# Nanobody substitutions against a Streptomyces anti-sigma factor antagonist

Target, a Streptomyces anti-sigma factor antagonist: MTADEELDTSRPAPSVLAPAGELDMDSIGPLTAEIETALARHNSVVLDASNISFGDSMFLRLVLSTHNQGDLRIAAPSPAVTRLFRVVGADTVLRIYPTLNDALAA

Starting nanobody, numbered sequentially: EVQLVESGGGLVQPGGSLRLSCAASGFTGSNNAMSWVRQAPGKGLEWIGRIFLDILFIYNPSLKSLVTISRDNSKNTLYLQMNSLRAEDTATYYCARLDLPFYGGSPTTKEYWGQGTTVTVSS

Predicted complex (target, then binder):
């Protein structure tokens, strides 16, 4: 039934993005594009940050810009990412959850 | 040599307004956060607010209604607008700059402070 599939798209689940490794000027492009797509489709994105080993100011800028544009939830940030957020105070405005399941249930 | 210089302090009456400036010079790079912090005589430091890349503005909740932080990047200058001042706002006001680590560059966060400008709120 094709009609049922069309009804299911009226309230799609948020996109879950799970980038890995180091995120900086040289590597941020793919995540940026995925976020733009997720915001265009759902105005929401859940970022699973558990495998991000490093982020610099480009990553921080992307996260804060996404937060200002739509519904961003961040799950399980690594110690390095947590420290980056805390250093500038981003943790006081971002929606951060200890686990992916917590972020999805929000 | 890097330098942060605050200015605009002075004597103001209760209920008055002041705009403080923090001129930054000698810094290279744009990956920074800027903050305002104050210290009343004989008291500890009290954080006022922070700005990062003109996209993050966070304020001490107890001061949020009294202050506005802005930046003019063409002048390398941070501003603190203060309104409805009270005697309890008498303090030395400092700006601080936080340079963030980046891949392929500095691996550590570096913090710089100005010498402060004094605001006295008194009739």
């Amino acid at each position: 039934m094709t009609a049922d599939e069309e009804l299911d798209t009226s309230r799609p689940a948020p996109s879950v993005l799970a980038p890995a490794g180091e995120l900086d000027m040289d590597s941020i492009g793919p995540l940026t594009a995925e976020i733009e797509t997720a915001l265009a489709r759902h105005n929401s994105v859940v970022l699973d940050a558990s495998n991000i080993s490093f982020g610099d100011s480009m990553f921080l800028r992307l996260v804060l810009s996404t937060h200002n544009q739509g519904d961003l939830r961040i799950a399980a940030p690594s110690p390095a990412v947590t420290r980056l957020f805390r250093v500038v105070g981003a943790d006081t405005v971002l929606r951060i959850y200890p686990t992916l399941n917590d972020a999805l249930a929000a | 040599e890097v330098q942060l210089v605050e200015s605009g302090g002075g004597l103001v009456q209760p209920g008055g307004s002041l705009r403080l400036s923090c001129a930054a010079s000698g810094f290279t790079g744009s990956n920074n956060a800027m903050s305002w912090v104050r210290q009343a005589p004989g008291k500890g430091l009290e954080w006022i607010g922070r700005i990062f890349l003109d996209i993050l503005f966070i304020y001490n909740p107890s001061l949020k209604s009294l202050v506005t932080i802005s930046r003019d990047n063409s002048k390398n200058t941070l501003y603190l607008q203060m309104n409805s001042l009270r005697a309890e706002d008498t303090a030395t006001y400092y700006c601080a700059r936080l340079d963030l680590p980046f891949y392929g560059g500095s691996p550590t966060t570096k913090e710089y402070w100005g010498q402060g400008t004094t605001v006295t709120v008194s009739s």

All structures and outcomes here were predicted computationally, and binding was never measured.

## Design 1: L53D+L98D

L53D+L98D came out ahead of the start in the prediction and became the template for further substitutions. In CDR2, Leu53 had rested against target Arg61, whereas Asp53 formed a salt bridge with it. In CDR3, Asp98 gave up leucine's contact with target Val87. Hydrogen bonds rearranged too, so the gain could not be assigned to the salt bridge alone.

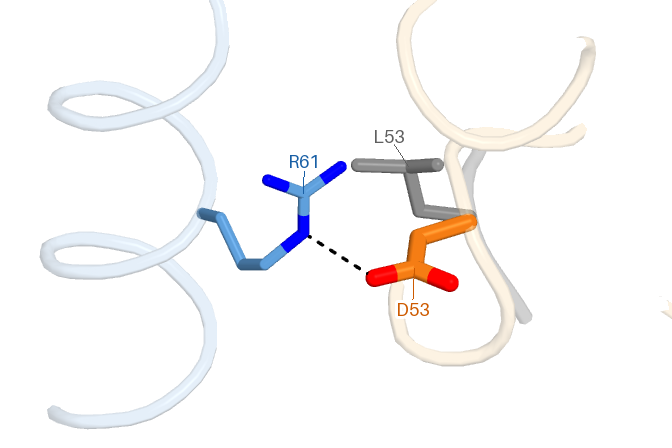
L53D beside target Arg61, with the old side chain gray, the new one orange and target residues blue. Only one of the repeated predictions is pictured each time, with dashes for its possible hydrogen bonds; a bond that most other predictions lack is treated as absent in the text.

## Design 2: N31D+F52I+D53L

N31D+F52I+D53L fell far behind the template in the prediction. The binder could not be placed reliably. Asn31, Phe52 and Asp53 had all touched target Arg61, so replacing them together may have removed too much support there.

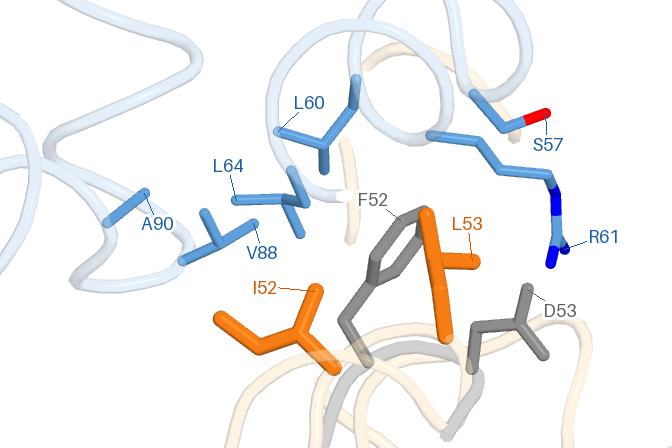
F52I and D53L near target Leu60, Arg61 and Leu64.

## Design 3: F52V+I55L+P101I

F52V+I55L+P101I was predicted to stabilize the complex and became the template. Phe52 had spanned target Ser57, Leu60, Arg61 and Leu64; in a shifted pose, the smaller Val52 sat against Leu64 and Val88. Leu55 kept isoleucine's contacts, while Ile101 lost proline's packing against target Arg83 and Leu84. Binder Leu100 and Phe102 gained contacts with target Leu84 and Phe54, respectively, suggesting a better overall hydrophobic fit.

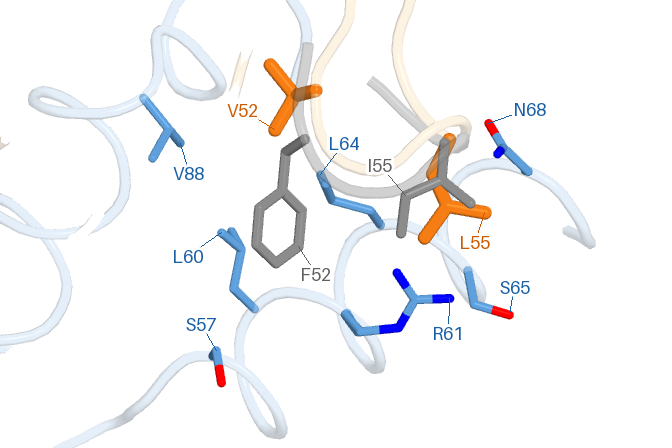
I55L and F52V near target Arg61, Leu64, Asn68 and Val88.

## Design 4: L55Q+L100K

L55Q+L100K was predicted to destabilize the complex severely, and no reliable pose emerged. Leu55 had lain against target Arg61 and Leu64, and Leu100 against target Leu84. A polar amide and a charged amine probably suited these largely greasy contacts poorly, though their effects were not separated.

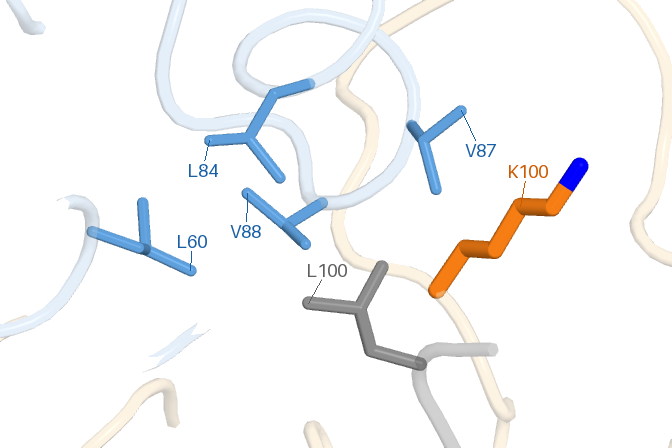
L100K laid onto the template's pose, near target Leu60, Leu84, Val87 and Val88.

## Design 5: R50S+L56V+L100D

The prediction put R50S+L56V+L100D behind the template. The binder docked differently: Leu56 had covered target Leu64, Ala90 and Val93, but Val56 met Ser57, Leu60 and Arg61. Ser50 kept a hydrogen bond to the backbone of target Val88, while Asp100 lost target Leu84. Removing both leucines may have loosened the original arrangement.

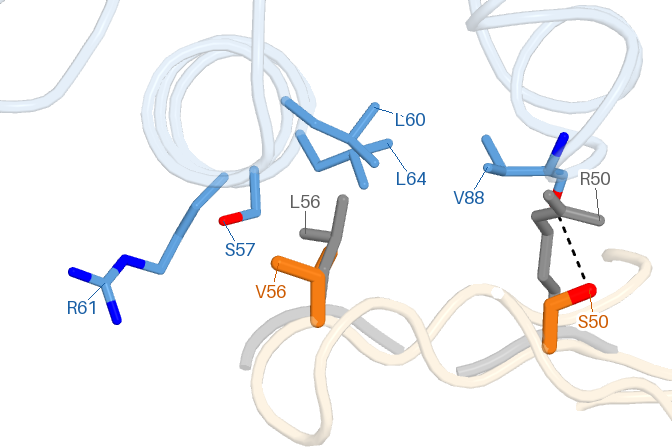
L56V and R50S near target Ser57, Leu60, Arg61 and Val88, with the old binder laid onto the new pose.

## Design 6: L55I+F102V+G105M

L55I+F102V+G105M came out far behind in the prediction. Ile55 kept leucine's partners, and Met105, like glycine, only grazed target Phe54. Val102 still touched target Phe54 and Asp56 but lost the ring's reach to Leu84, one plausible cause. Binder Asn31 also lost its hydrogen bond to target Ser57.

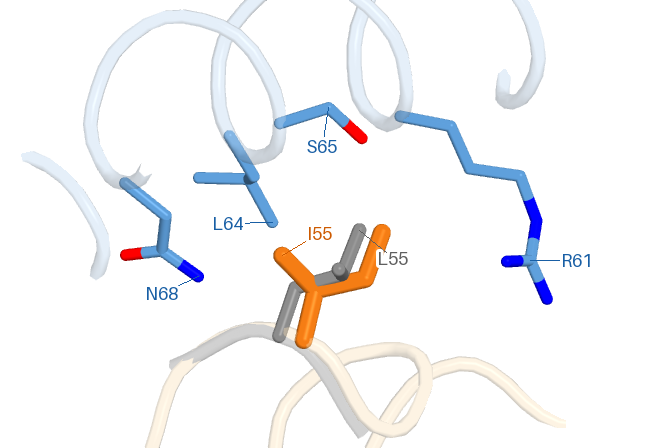
L55I among target Arg61, Leu64, Ser65 and Asn68.

## Design 7: T108P

T108P alone was predicted to destabilize the complex greatly, leaving the binder's placement uncertain. Thr108 had only brushed target Val87, so lost contact explained little. Proline restricts the backbone and lacks an amide hydrogen, which may have distorted CDR3.

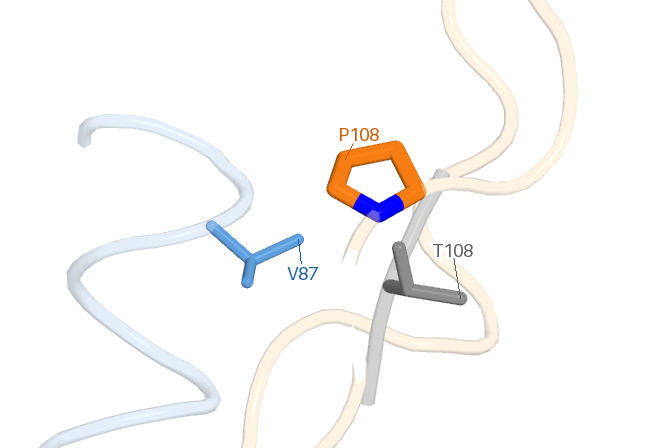
T108P laid onto the template's pose beside target Val87.

## Design 8: V52I+T108D

V52I+T108D finished about level in the prediction and was not kept. Ile52 added target Gly89 to valine's contacts, and Asp108 formed a salt bridge with target Arg83. Any benefit may have been offset by losing the hydrogen bond between binder Asn31 and target Ser57.

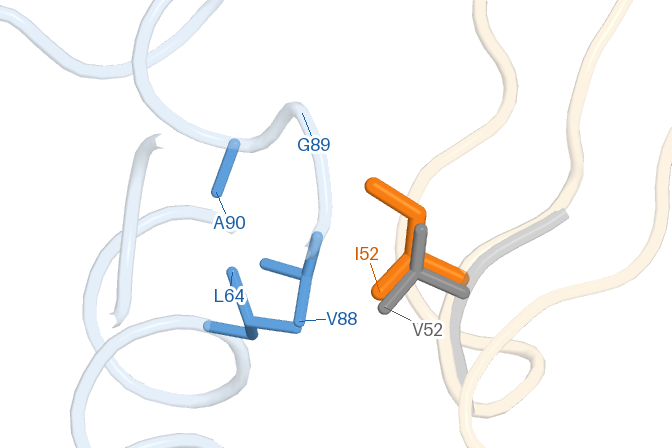
V52I beside target Leu64, Val88, Gly89 and Ala90.

## Design 9: V52I+D53L+T108S

With V52I+D53L+T108S, the design dropped far behind in the prediction and had no dependable pose. Val52 had contacted target Leu64 and Val88, while Asp53 and Thr108 had made only glancing contacts. Since Ile52 had just been tolerated, the contacts offered no clear explanation.

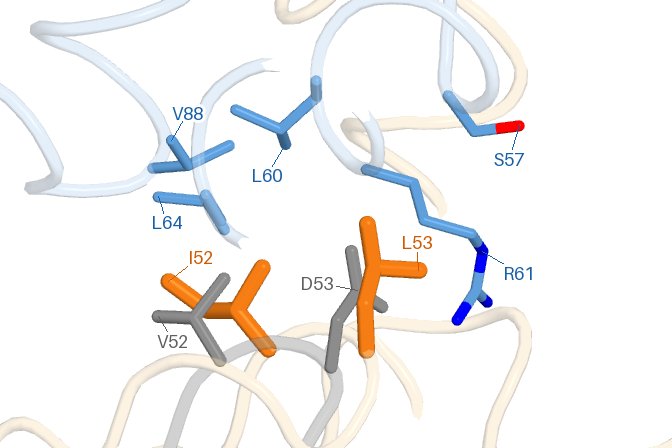
V52I and D53L near target Leu60, Arg61, Leu64 and Val88.

## Design 10: L55I+I58F

L55I+I58F was predicted to destabilize the complex. Phe58 touched target Val93 as isoleucine had. Ile55 lay against target Leu64, Ser65 and Asn68, losing the Arg61 contact and the backbone hydrogen bond to Asn68. Binder Val52 and Leu56 also lost packing, suggesting that the new shapes unsettled CDR2.

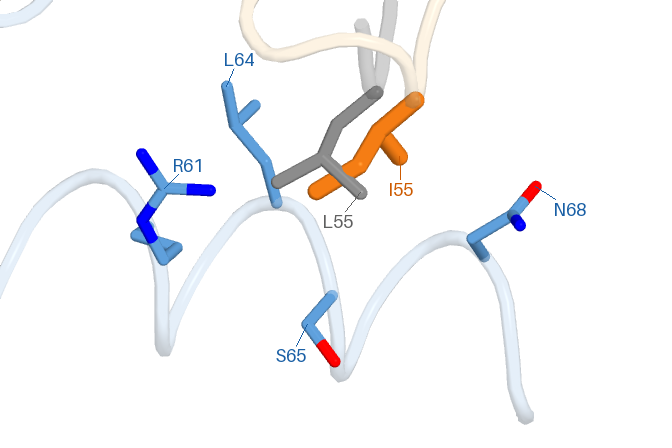
L55I with target Arg61, Leu64, Ser65 and Asn68.

## Design 11: T108M

T108M left predicted stability essentially unchanged, and the template stayed. Methionine, like threonine, only skimmed target Val87, so its longer hydrophobic chain apparently found little to cover.

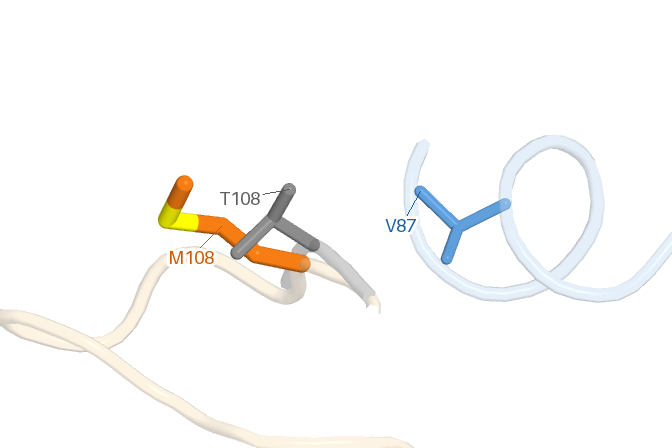
T108M beside target Val87.

## Design 12: D98L+P107L

D98L+P107L came out ahead in the prediction and became the template. Leu98 brushed target Val87, where aspartate had made no lasting contact. Leu107 kept proline's packing against target Arg83 and Leu84 and added a backbone hydrogen bond to Arg83. Binder Arg50 and Ile58 also gained contacts along target Val87 to Gly89. Freeing the CDR3 backbone or removing a charge near a nonpolar surface could each have helped.

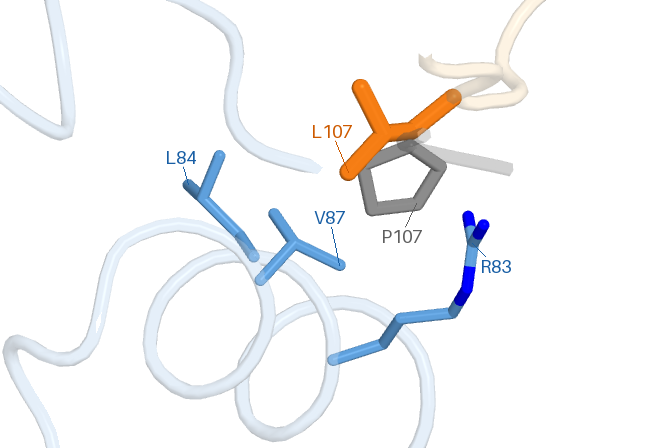
P107L near target Arg83, Leu84 and Val87.

## Design 13: S30R+R50K

S30R+R50K roughly tied with the template in the prediction and was set aside. In CDR1, Ser30 had lacked a steady partner, and Arg30 brought a like charge near target Arg61. Lys50 kept the hydrogen bond to the backbone of target Val88 but lost the one to Val87. Neither apparent drawback showed in the combined outcome.

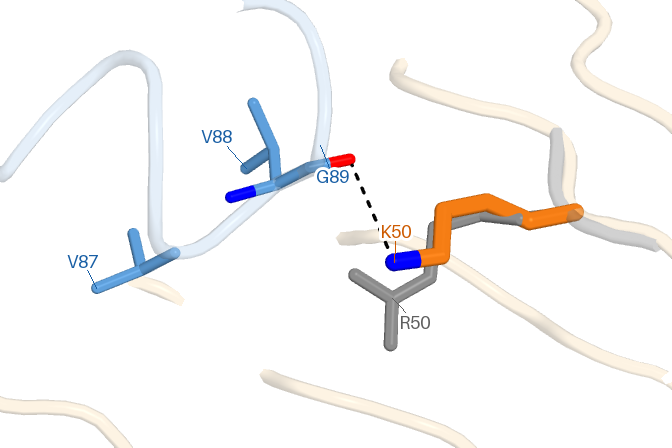
R50K beside target Val87, Val88 and Gly89.

## Design 14: D53L

D53L was predicted to stabilize the complex and was carried forward. Leu53 gave up the salt bridge to target Arg61 but packed against both Arg61 and Leu60. Binder Ser30 and Asn31 gained hydrogen bonds to that arginine, and Asn31 another to target Ser57. Leucine probably supplied nonpolar cover while CDR1 satisfied the polar groups. The same substitution had appeared in designs 2 and 9, but on other templates and with companions that obscured its effect.

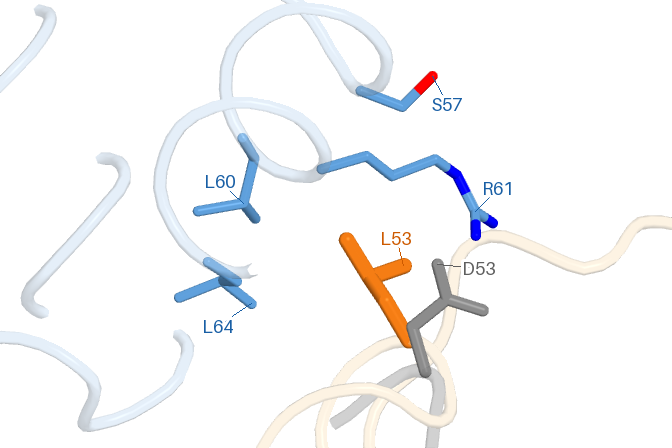
D53L among target Ser57, Leu60, Arg61 and Leu64.

## Design 15: S106Y

S106Y made no appreciable difference to the prediction and was not adopted. Despite its ring, Tyr106 in CDR3 stayed at the fringe of target Phe54, as serine had.

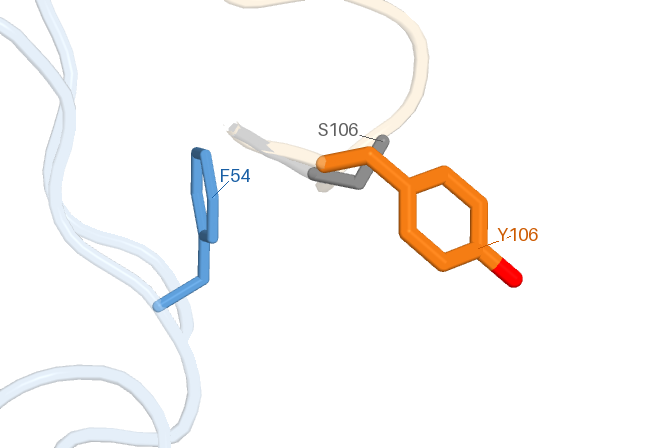
S106Y near target Phe54.

## Design 16: I58V+F102H

I58V+F102H came out behind in the prediction. The shorter Val58 kept target Val93 but lost Gly89. The more polar His102 kept target Phe54 and Asp56 but lost Ser57 and Leu84. Thinner packing at either position could have been responsible.

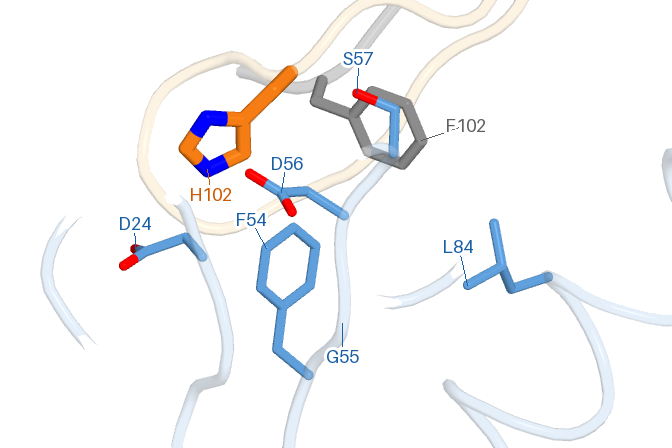
F102H near target Phe54, Asp56, Ser57 and Leu84.

## Design 17: S106L

S106L was about neutral in the prediction, leaving the template in place. Like serine and tyrosine, leucine hardly reached target Phe54, suggesting that this side chain contributed little.

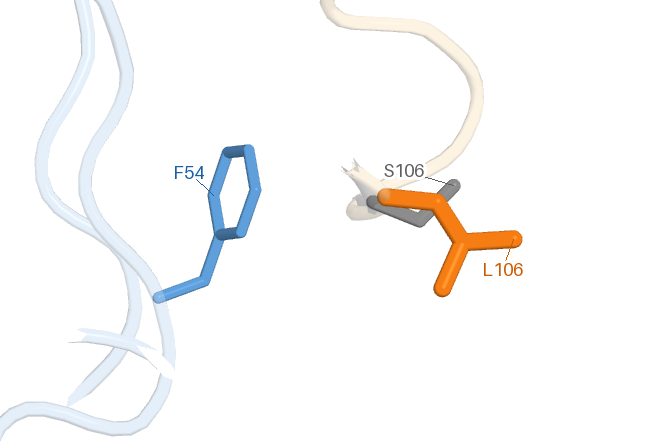
S106L near target Phe54.

## Design 18: L55S+F102R

L55S+F102R was predicted to destabilize the complex sharply. Ser55 kept target Leu64 and the backbone hydrogen bond to Asn68 but lost Arg61. Arg102 formed salt bridges with target Glu22 and Asp24 and still touched Phe54, but left Asp56, Ser57 and Leu84. The new charge pairs apparently could not repay the packing lost across both positions.

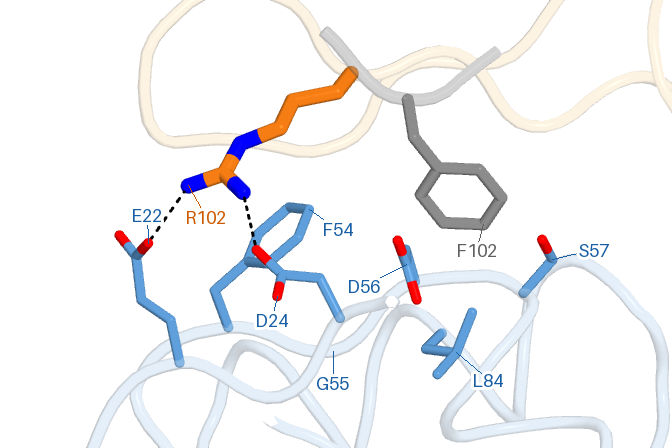
F102R near target Glu22, Asp24, Phe54 and Leu84.

## What the predictions favored

Design 14 was the best overall, far ahead of the start in the prediction. Positions 53 and 98 had returned to leucine, leaving F52V+I55L+P101I+P107L as the net change.

Final sequence: EVQLVESGGGLVQPGGSLRLSCAASGFTGSNNAMSWVRQAPGKGLEWIGRIVLDLLFIYNPSLKSLVTISRDNSKNTLYLQMNSLRAEDTATYYCARLDLIFYGGSLTTKEYWGQGTTVTVSS

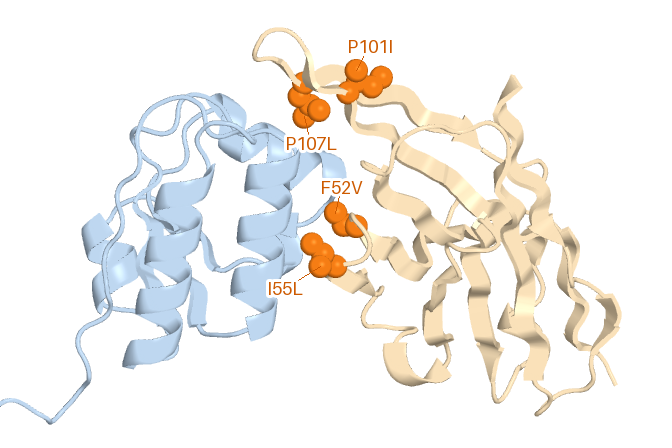
The final complex, with the target pale blue, the binder pale orange and side chains that differ from the start as orange spheres.

The predictions favored a largely aliphatic CDR2. Val52, Leu53, Leu55, Leu56 and Ile58 covered the mostly helical target surface around Leu60, Arg61, Leu64, Val88 and Val93. In CDR3, aromatic Phe102 spanned target Phe54 and Leu84, Leu100 met target Val88, and Leu107 combined packing with a backbone hydrogen bond to target Arg83. Polar side chains completed the interface: binder Ser30 and Asn31 hydrogen-bonded to target Arg61, and binder Arg50 to the backbone of target Val87 and Val88.

The predictions disfavored proline at binder position 108, as well as designs that replaced Leu55 or Phe102 or put a charge at position 100, although those substitutions were only tested in combinations. Larger hydrophobic side chains at binder positions 106 and 108 added no predicted stability, and a salt bridge was no dependable replacement for nonpolar packing.